Side-chain changes in a minibinder for a MerR family regulator

The target is a MerR family DNA-binding transcriptional regulator from Ferrovibrio: MSDNKTYTITDLAHEFKVTPRAIRFYEDKGLLHPSRQGMMRVYAKRDRARLLLILRGKRLGFSLAEIREMIDLYDLGDGRMEQLTLTLKRSRDRLAALETQQQDIEDAITQLKQDVRILDDFLKLNRDRPASQSFKEFVQSRATPEYAAVAE

The starting binder has 83 residues: MSAKEIYEEALDLLPPSLIEPFLEAVEYLREELAEEGKEVFGEPGPEAGEDFAEDVLFILYKKYGPDSEIYITFEEIAKELLR

A model of the two together, with the target as the first chain:
Amino acid sequence: MSDNKTYTITDLAHEFKVTPRAIRFYEDKGLLHPSRQGMMRVYAKRDRARLLLILRGKRLGFSLAEIREMIDLYDLGDGRMEQLTLTLKRSRDRLAALETQQQDIEDAITQLKQDVRILDDFLKLNRDRPASQSFKEFVQSRATPEYAAVAE
Amino acid sequence: MSAKEIYEEALDLLPPSLIEPFLEAVEYLREELAEEGKEVFGEPGPEAGEDFAEDVLFILYKKYGPDSEIYITFEEIAKELLR
Repeated sequence: MSDNKTYTITDLAHEFKVTPRAIRFYEDKGLLHPSRQGMMRVYAKRDRARLLLILRGKRLGFSLAEIREMIDLYDLGDGRMEQLTLTLKRSRDRLAALETQQQDIEDAITQLKQDVRILDDFLKLNRDRPASQSFKEFVQSRATPEYAAVAE
Repeated sequence: MSAKEIYEEALDLLPPSLIEPFLEAVEYLREELAEEGKEVFGEPGPEAGEDFAEDVLFILYKKYGPDSEIYITFEEIAKELLR
């Protein structure tokens, strides 16, 4: 690929599934600095890379200020140790938060699967007539000890 | 140029067969901005015309593709108006 490849705002908006307004917002915040051909914005390969980093940071839950500091590291002309140390700490904190959220989601999925199974079984046994057994009684007769305790 | 000036010049320069798809794209943009409490021609600023053109081009790109007559023609018009 040539180092001279350029992109329009439409090219980038389409590639990254964002709007031109979102890309202009990042420019307004000083995170992107496209060139101009007349009044038209022209994005270089470097600008595309910066946009990718911005969007990754957003998906990971970083603030715009944090994203700016991370992008500045990729402009590594000066190699500032204080900035690298701060970024490492912030990244570790975010990773820990994401790992906690992952565990919470896994626990929720496990519980919901059990709930779905129990409800589905109850409805299948009672689909042709009014239930002769309460849902509470059904849960107690078929559930593991954990489910029986919740039904109480 | 203002967004309104770009819009009006485009209407003068577009072939008649392309006016309807252009107006549909502008109406789509108007609806999107209205959800944010904004108007298509209400934003002041030295880049308002460029921003309008970029927003319309993106809508045309998504609806008709980069090889469509409407996209190519409006892109040419916008480049000339924003030189």

The site on the target combines a positively charged group of arginines (R21, R24, R36 and R41), a patch formed by T10, A13, H14 and P20, and a pair of methionines, M39 and M40. The binder lays helix 3 across this surface, with helix 2 beside target R21 and the end of helix 4 against the methionines. Every structure here, and every gain, loss or tie, is a computational estimate, not a measurement. Each trial alters the working design, the highest-ranked sequence up to that point, and is compared with it.

1. What happens when D51→N removes a negative charge from helix 3? Result: The change is predicted to strengthen binding and enters the working design. Binder D51 forms salt bridges with target R24 and R41. Asparagine, nearly the same shape but neutral, still rests against R24 and hydrogen-bonds to R41. With binder E50, E54 and D55 nearby, a neutral group may ease the crowding of negative charges while still giving arginine a partner.

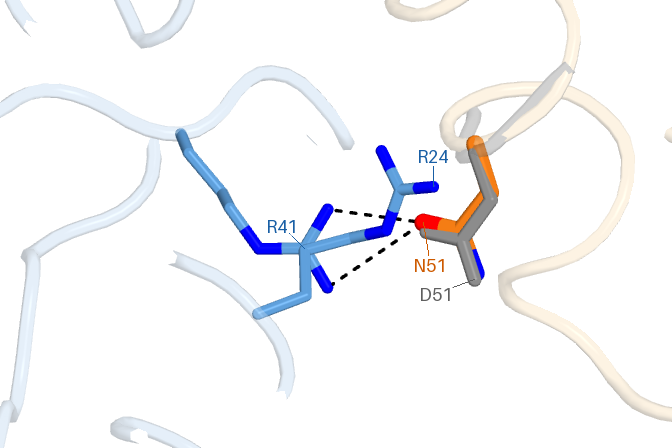
D51→N beside target R24 and R41, with the old side chain in gray, the new one in orange and target residues in blue. Only one of the repeated predictions is pictured each time, with dashes for its possible hydrogen bonds; a bond that most other predictions lack is treated as absent in the text.

2. How does the binder respond to E36→D/D55→Q/L82→Q, in helices 2, 3 and 4? Result: It is far less likely to bind, by the model, and the changes are dropped. In the working design, E36 pairs with target R21, D55 pairs with R21 and R24, and L82 lies against M39 and M40. The variant shortens one acid, neutralizes another and makes the leucine position polar. It cannot be placed reliably on the target, and this trial does not separate the three effects.

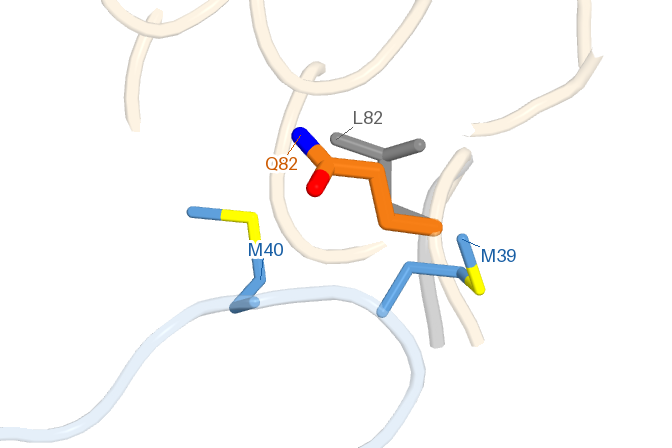
L82→Q near target M39 and M40, with the variant superimposed on the earlier design's pose.

3. What about N51→D/F58→H/R83→T, two changes in helix 3 and one at the chain's end? Result: The variant ranks far lower and is set aside. No dependable bound arrangement emerges. Restoring D51 reverses the gain of trial 1, while histidine puts a smaller, more polar ring where binder F58 covers target T10, A13, H14 and P20. Both are plausible costs. Binder R83 only grazes target G38, making it a less obvious suspect.

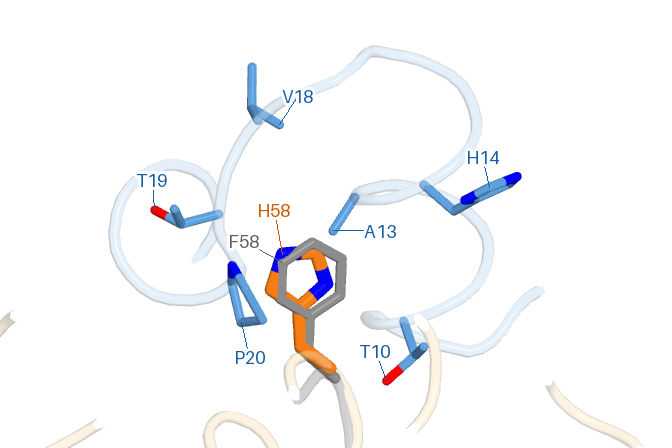
F58→H with target T10, A13, H14, V18, T19 and P20.

4. Does R83→K, alone at the binder's last position, make a difference? Result: The prediction is about level, so R83 stays. Arginine brushes target G38, and lysine brushes G38 and M39. The positive charge is preserved and neither side chain engages much, which probably explains the tie.

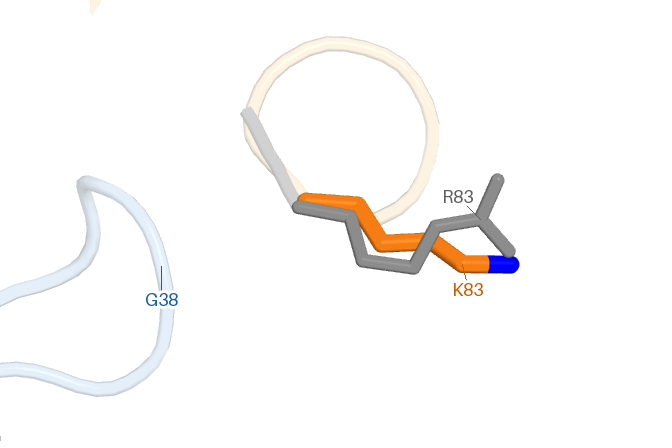
R83→K next to target G38.

5. What follows from E50→V, which trades an acid in helix 3 for a small hydrophobic residue? Result: Valine comes out ahead in the prediction and is carried forward. Binder E50 makes salt bridges with target R36 and R41, a hydrogen bond to the R41 backbone, and packing contacts with M39, M40 and R41. V50 keeps only the packing against the methionines. A compact nonpolar group may suit them better than a charge that must shed water to fit. More contacts need not mean a better design.

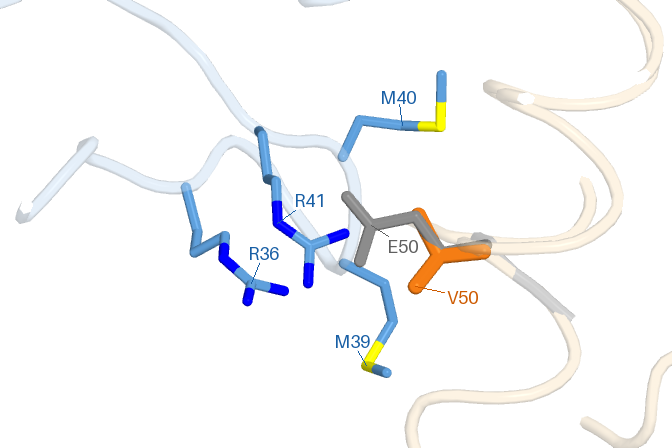
E50→V among target R36, M39, M40 and R41.

6. How does D55→M, another acid-to-hydrophobe exchange in helix 3, compare? Result: It is predicted to weaken binding greatly, and D55 is retained. The aspartate forms a salt bridge with target R24, which methionine cannot do, and the model finds no convincing placement for the variant. This single change suggests that the charge matters here, and it could account for much of the loss in trial 2.

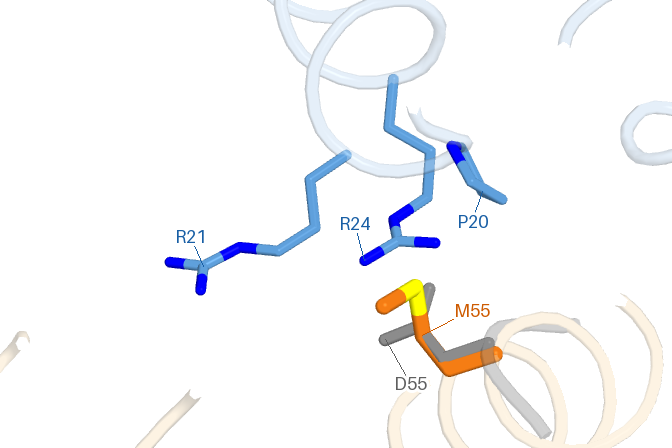
D55→M with target P20, R21 and R24.

7. What does F58→L do, keeping this helix 3 position hydrophobic but removing its ring? Result: The change is expected to hurt and is not kept. Leucine still meets target A13, H14 and P20, but lacks phenylalanine's contact with T10. The broad aromatic ring seems to cover this patch more fully than a smaller, branched side chain can.

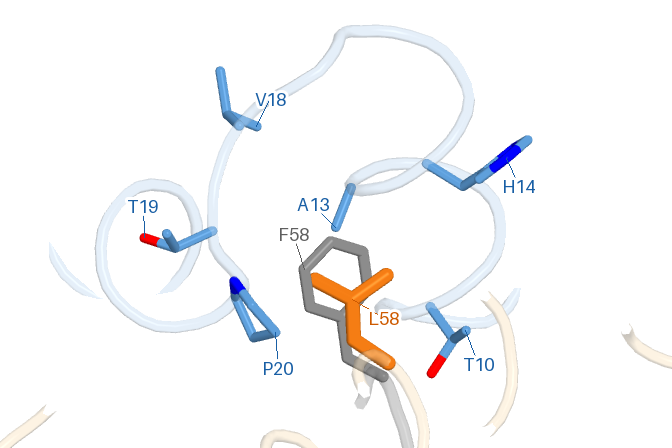
F58→L beside target T10, A13, H14, V18, T19 and P20.

8. Where does E36→Q/K38→L/N51→E, spanning helix 2, the following loop and helix 3, leave the binder? Result: It comes out behind in the prediction, so the working design stands. Binder Q36 loses the salt bridge to target R21, and L38 only skims that arginine, where K38 has no lasting contact. E51 gains a salt bridge to R24 but gives up the hydrogen bond to R41. Elsewhere, binder L33 no longer packs against R21, nor V50 against M40. A cost for an acid at 51 would agree with trial 1, though it is not isolated here.

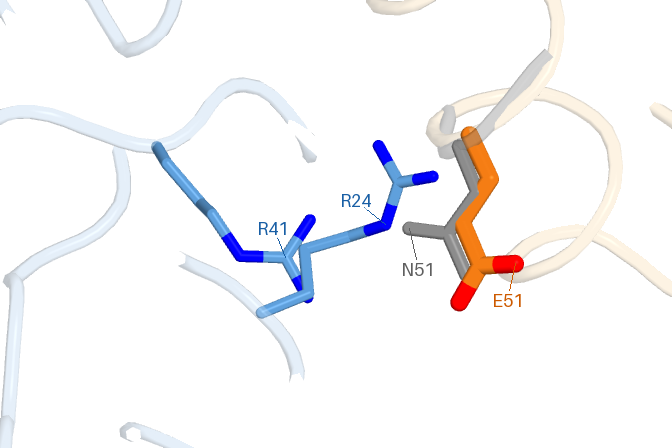
N51→E with target R24 and R41.

9. What is the effect of reversing a charge in helix 3 with E47→K? Result: The variant is less likely to bind, by the model, and E47 remains. The glutamate forms salt bridges with target R36 and R41. Lysine finds a new partner in target E27, but brings a positive charge close to both arginines. That repulsion and the lost pairings apparently outweigh the new bridge and some added packing of binder E54 against R41.

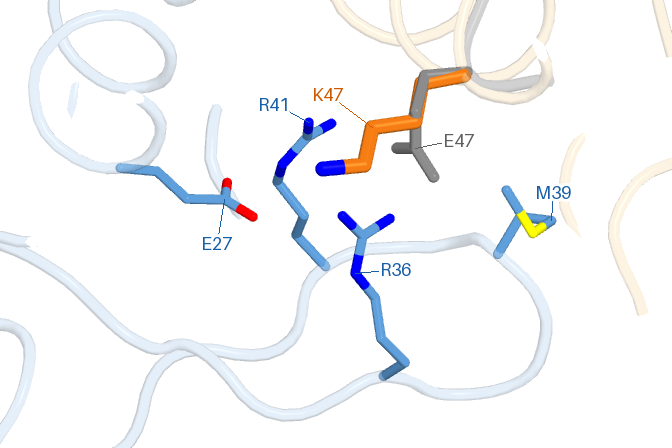
E47→K among target E27, R36, M39 and R41.

10. How does I6→M/Y28→E/E76→A, in helices 1, 2 and 4, fare? Result: It ranks higher and becomes the working design. None of these positions holds a consistent contact with the target before or after, so the contacts do not explain the gain. An effect on the binder's own fold is possible, but no single change can be credited.

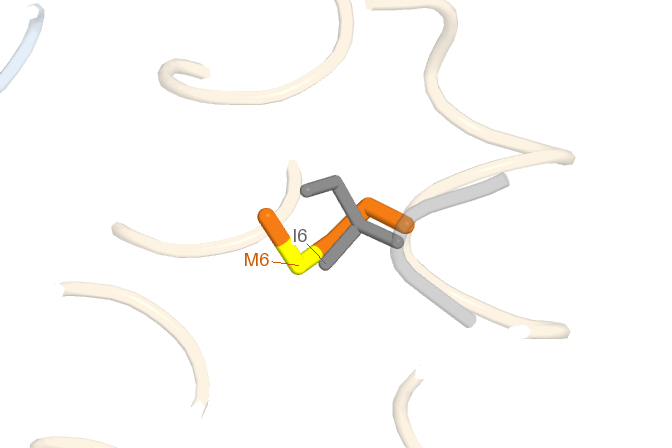
I6→M, with no target residue near enough to draw.

11. Does P44→D, in the loop before helix 3, shift the ranking? Result: Predicted binding is essentially unchanged, and P44 stays. Neither residue makes steady contact with the target. The loop appears to tolerate a more flexible, charged residue here.

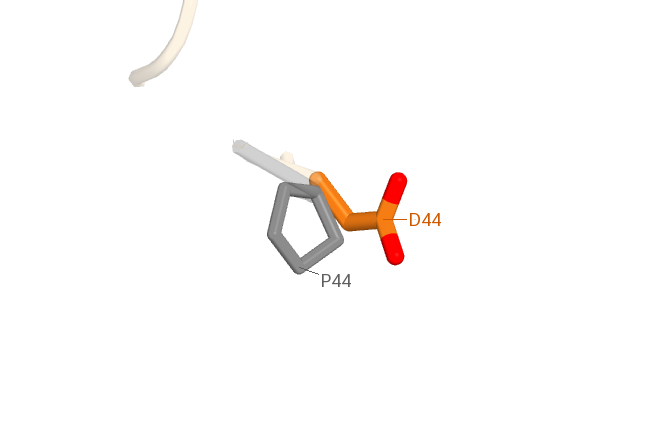
P44→D, with no target residue within drawing range.

12. What if V50→H puts a polar ring on helix 3? Result: This is predicted to weaken binding, so valine is kept. Histidine preserves the packing against target M39 and M40 and adds a hydrogen bond to the M39 backbone. However, binder L82 loses both its backbone hydrogen bond to M39 and its packing against M40. The larger residue may disturb the way positions 50 and 82 share the methionines, consistent with valine also outranking glutamate.

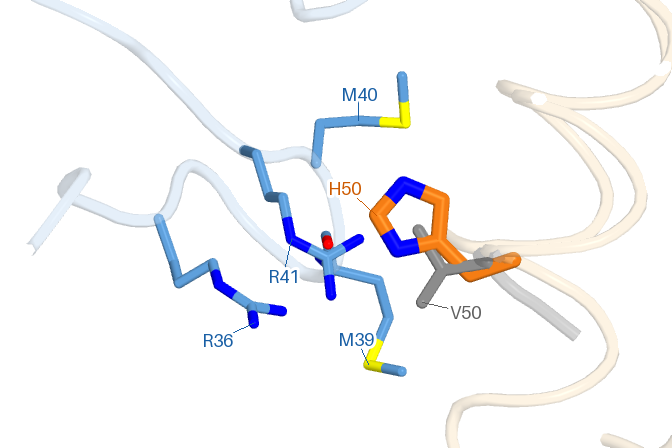
V50→H with target R36, M39, M40 and R41.

13. What comes of P46→M, just ahead of helix 3? Result: The two designs rank about equally, and proline is retained. Each residue makes only glancing contact with target M39, so the longer hydrophobic side chain finds no substantial new packing.

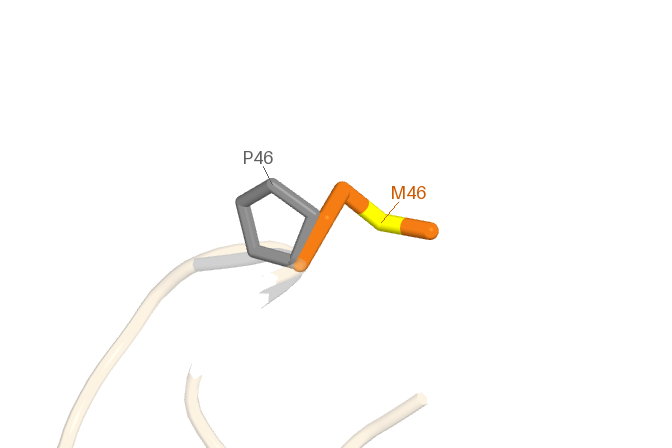
P46→M, with no target residue close enough to be shown.

14. How does P46→E/F58→H/Y61→R, in that loop and along helix 3, turn out? Result: It falls far behind in the prediction and is discarded. Binder E46, like proline, only brushes target M39. H58 keeps A13 and P20 but loses T10 and H14. R61 maintains tyrosine's packing against T10 and H14, adding a hydrogen bond to T10 and packing and a salt bridge with target D11. Binder Y71 also gains a hydrogen bond to T10. Reduced coverage at 58 is a likely cost given trial 7, although the other changes may contribute.

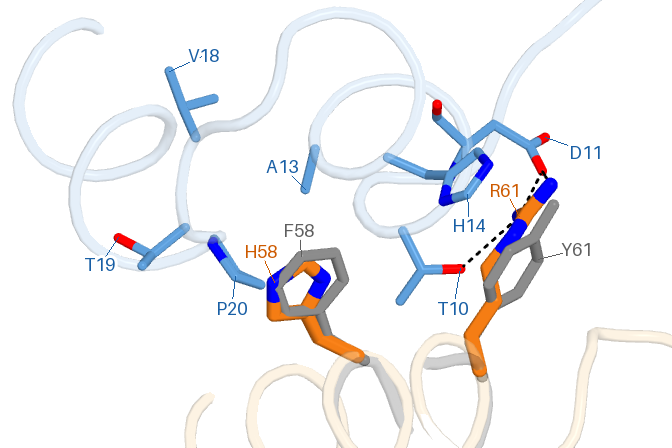
F58→H/Y61→R with target T10, D11, A13, H14, V18, T19 and P20.

15. What does the model make of Y71→L in helix 4? Result: The change is expected neither to help nor to hurt, and Y71 stays. Tyrosine lightly touches target T10, while leucine has no persistent contact. This ring at the margin of the site seems to add little.

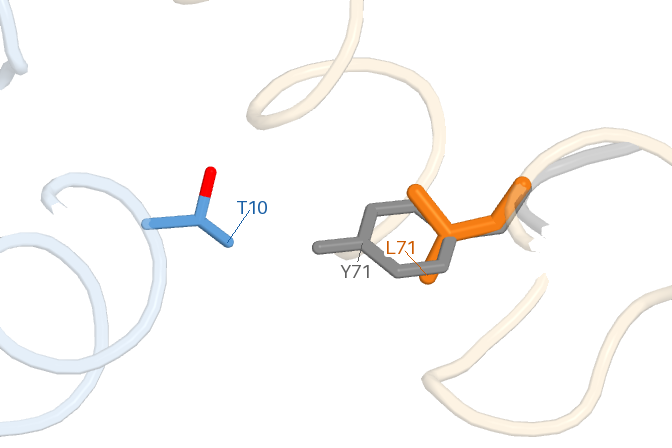
Y71→L near target T10.

16. What happens when E36→Y replaces an acid in helix 2 with an aromatic residue? Result: The variant is about as likely to bind, by the model, and E36 is kept. The salt bridge with target R21 disappears, and tyrosine makes no stable contact in its place. That bridge may be dispensable because binder E32 and D55 also pair with R21 in the working design.

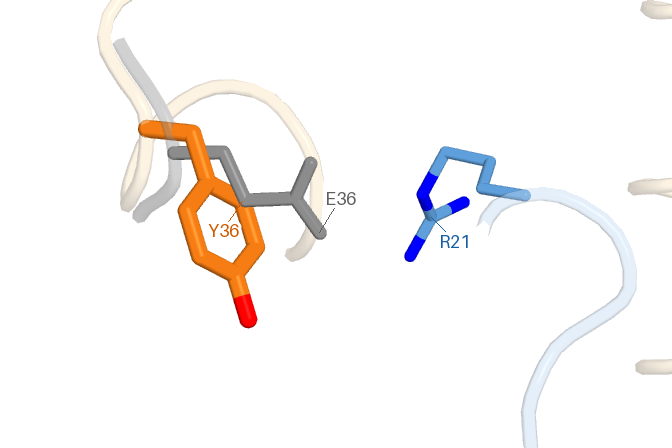
E36→Y beside target R21.

The best design overall is that of trial 10, which carries I6→M/Y28→E/E50→V/D51→N/E76→A. It ranks far higher than the start, and its interface is predicted with confidence.

Its sequence is: MSAKEMYEEALDLLPPSLIEPFLEAVEELREELAEEGKEVFGEPGPEAGVNFAEDVLFILYKKYGPDSEIYITFEAIAKELLR

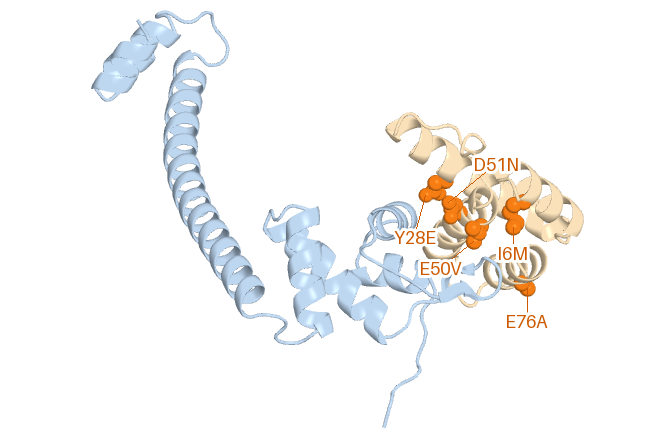
The whole final complex, with the target in pale blue, the binder in pale orange and side chains that differ from the start as orange spheres.

What, then, does this target want from a binder? The predictions favor well-placed acids on helix 3: E47 facing target R36 and R41, and D55 facing R21 and R24. Between them, they favor a compact hydrophobic V50 against M39 and M40 and a neutral, polar N51 beside R24 and R41. Further along, F58 supplies a broad nonpolar ring over T10, A13, H14 and P20.

Binder E32 and L33 at target R21, E54 at I9, R24 and R41, Y61 at T10 and H14, and L82 at the methionines also support the modelled interface, though none is tested alone. Binder positions 36, 44, 46, 71 and 83 tolerate the single changes tried. The predictions argue against a positive charge at 47, a larger polar residue at 50, an acid at 51, loss of the acid at 55 and a smaller side chain at 58. They favor judging each new salt bridge or hydrogen bond together with what it displaces.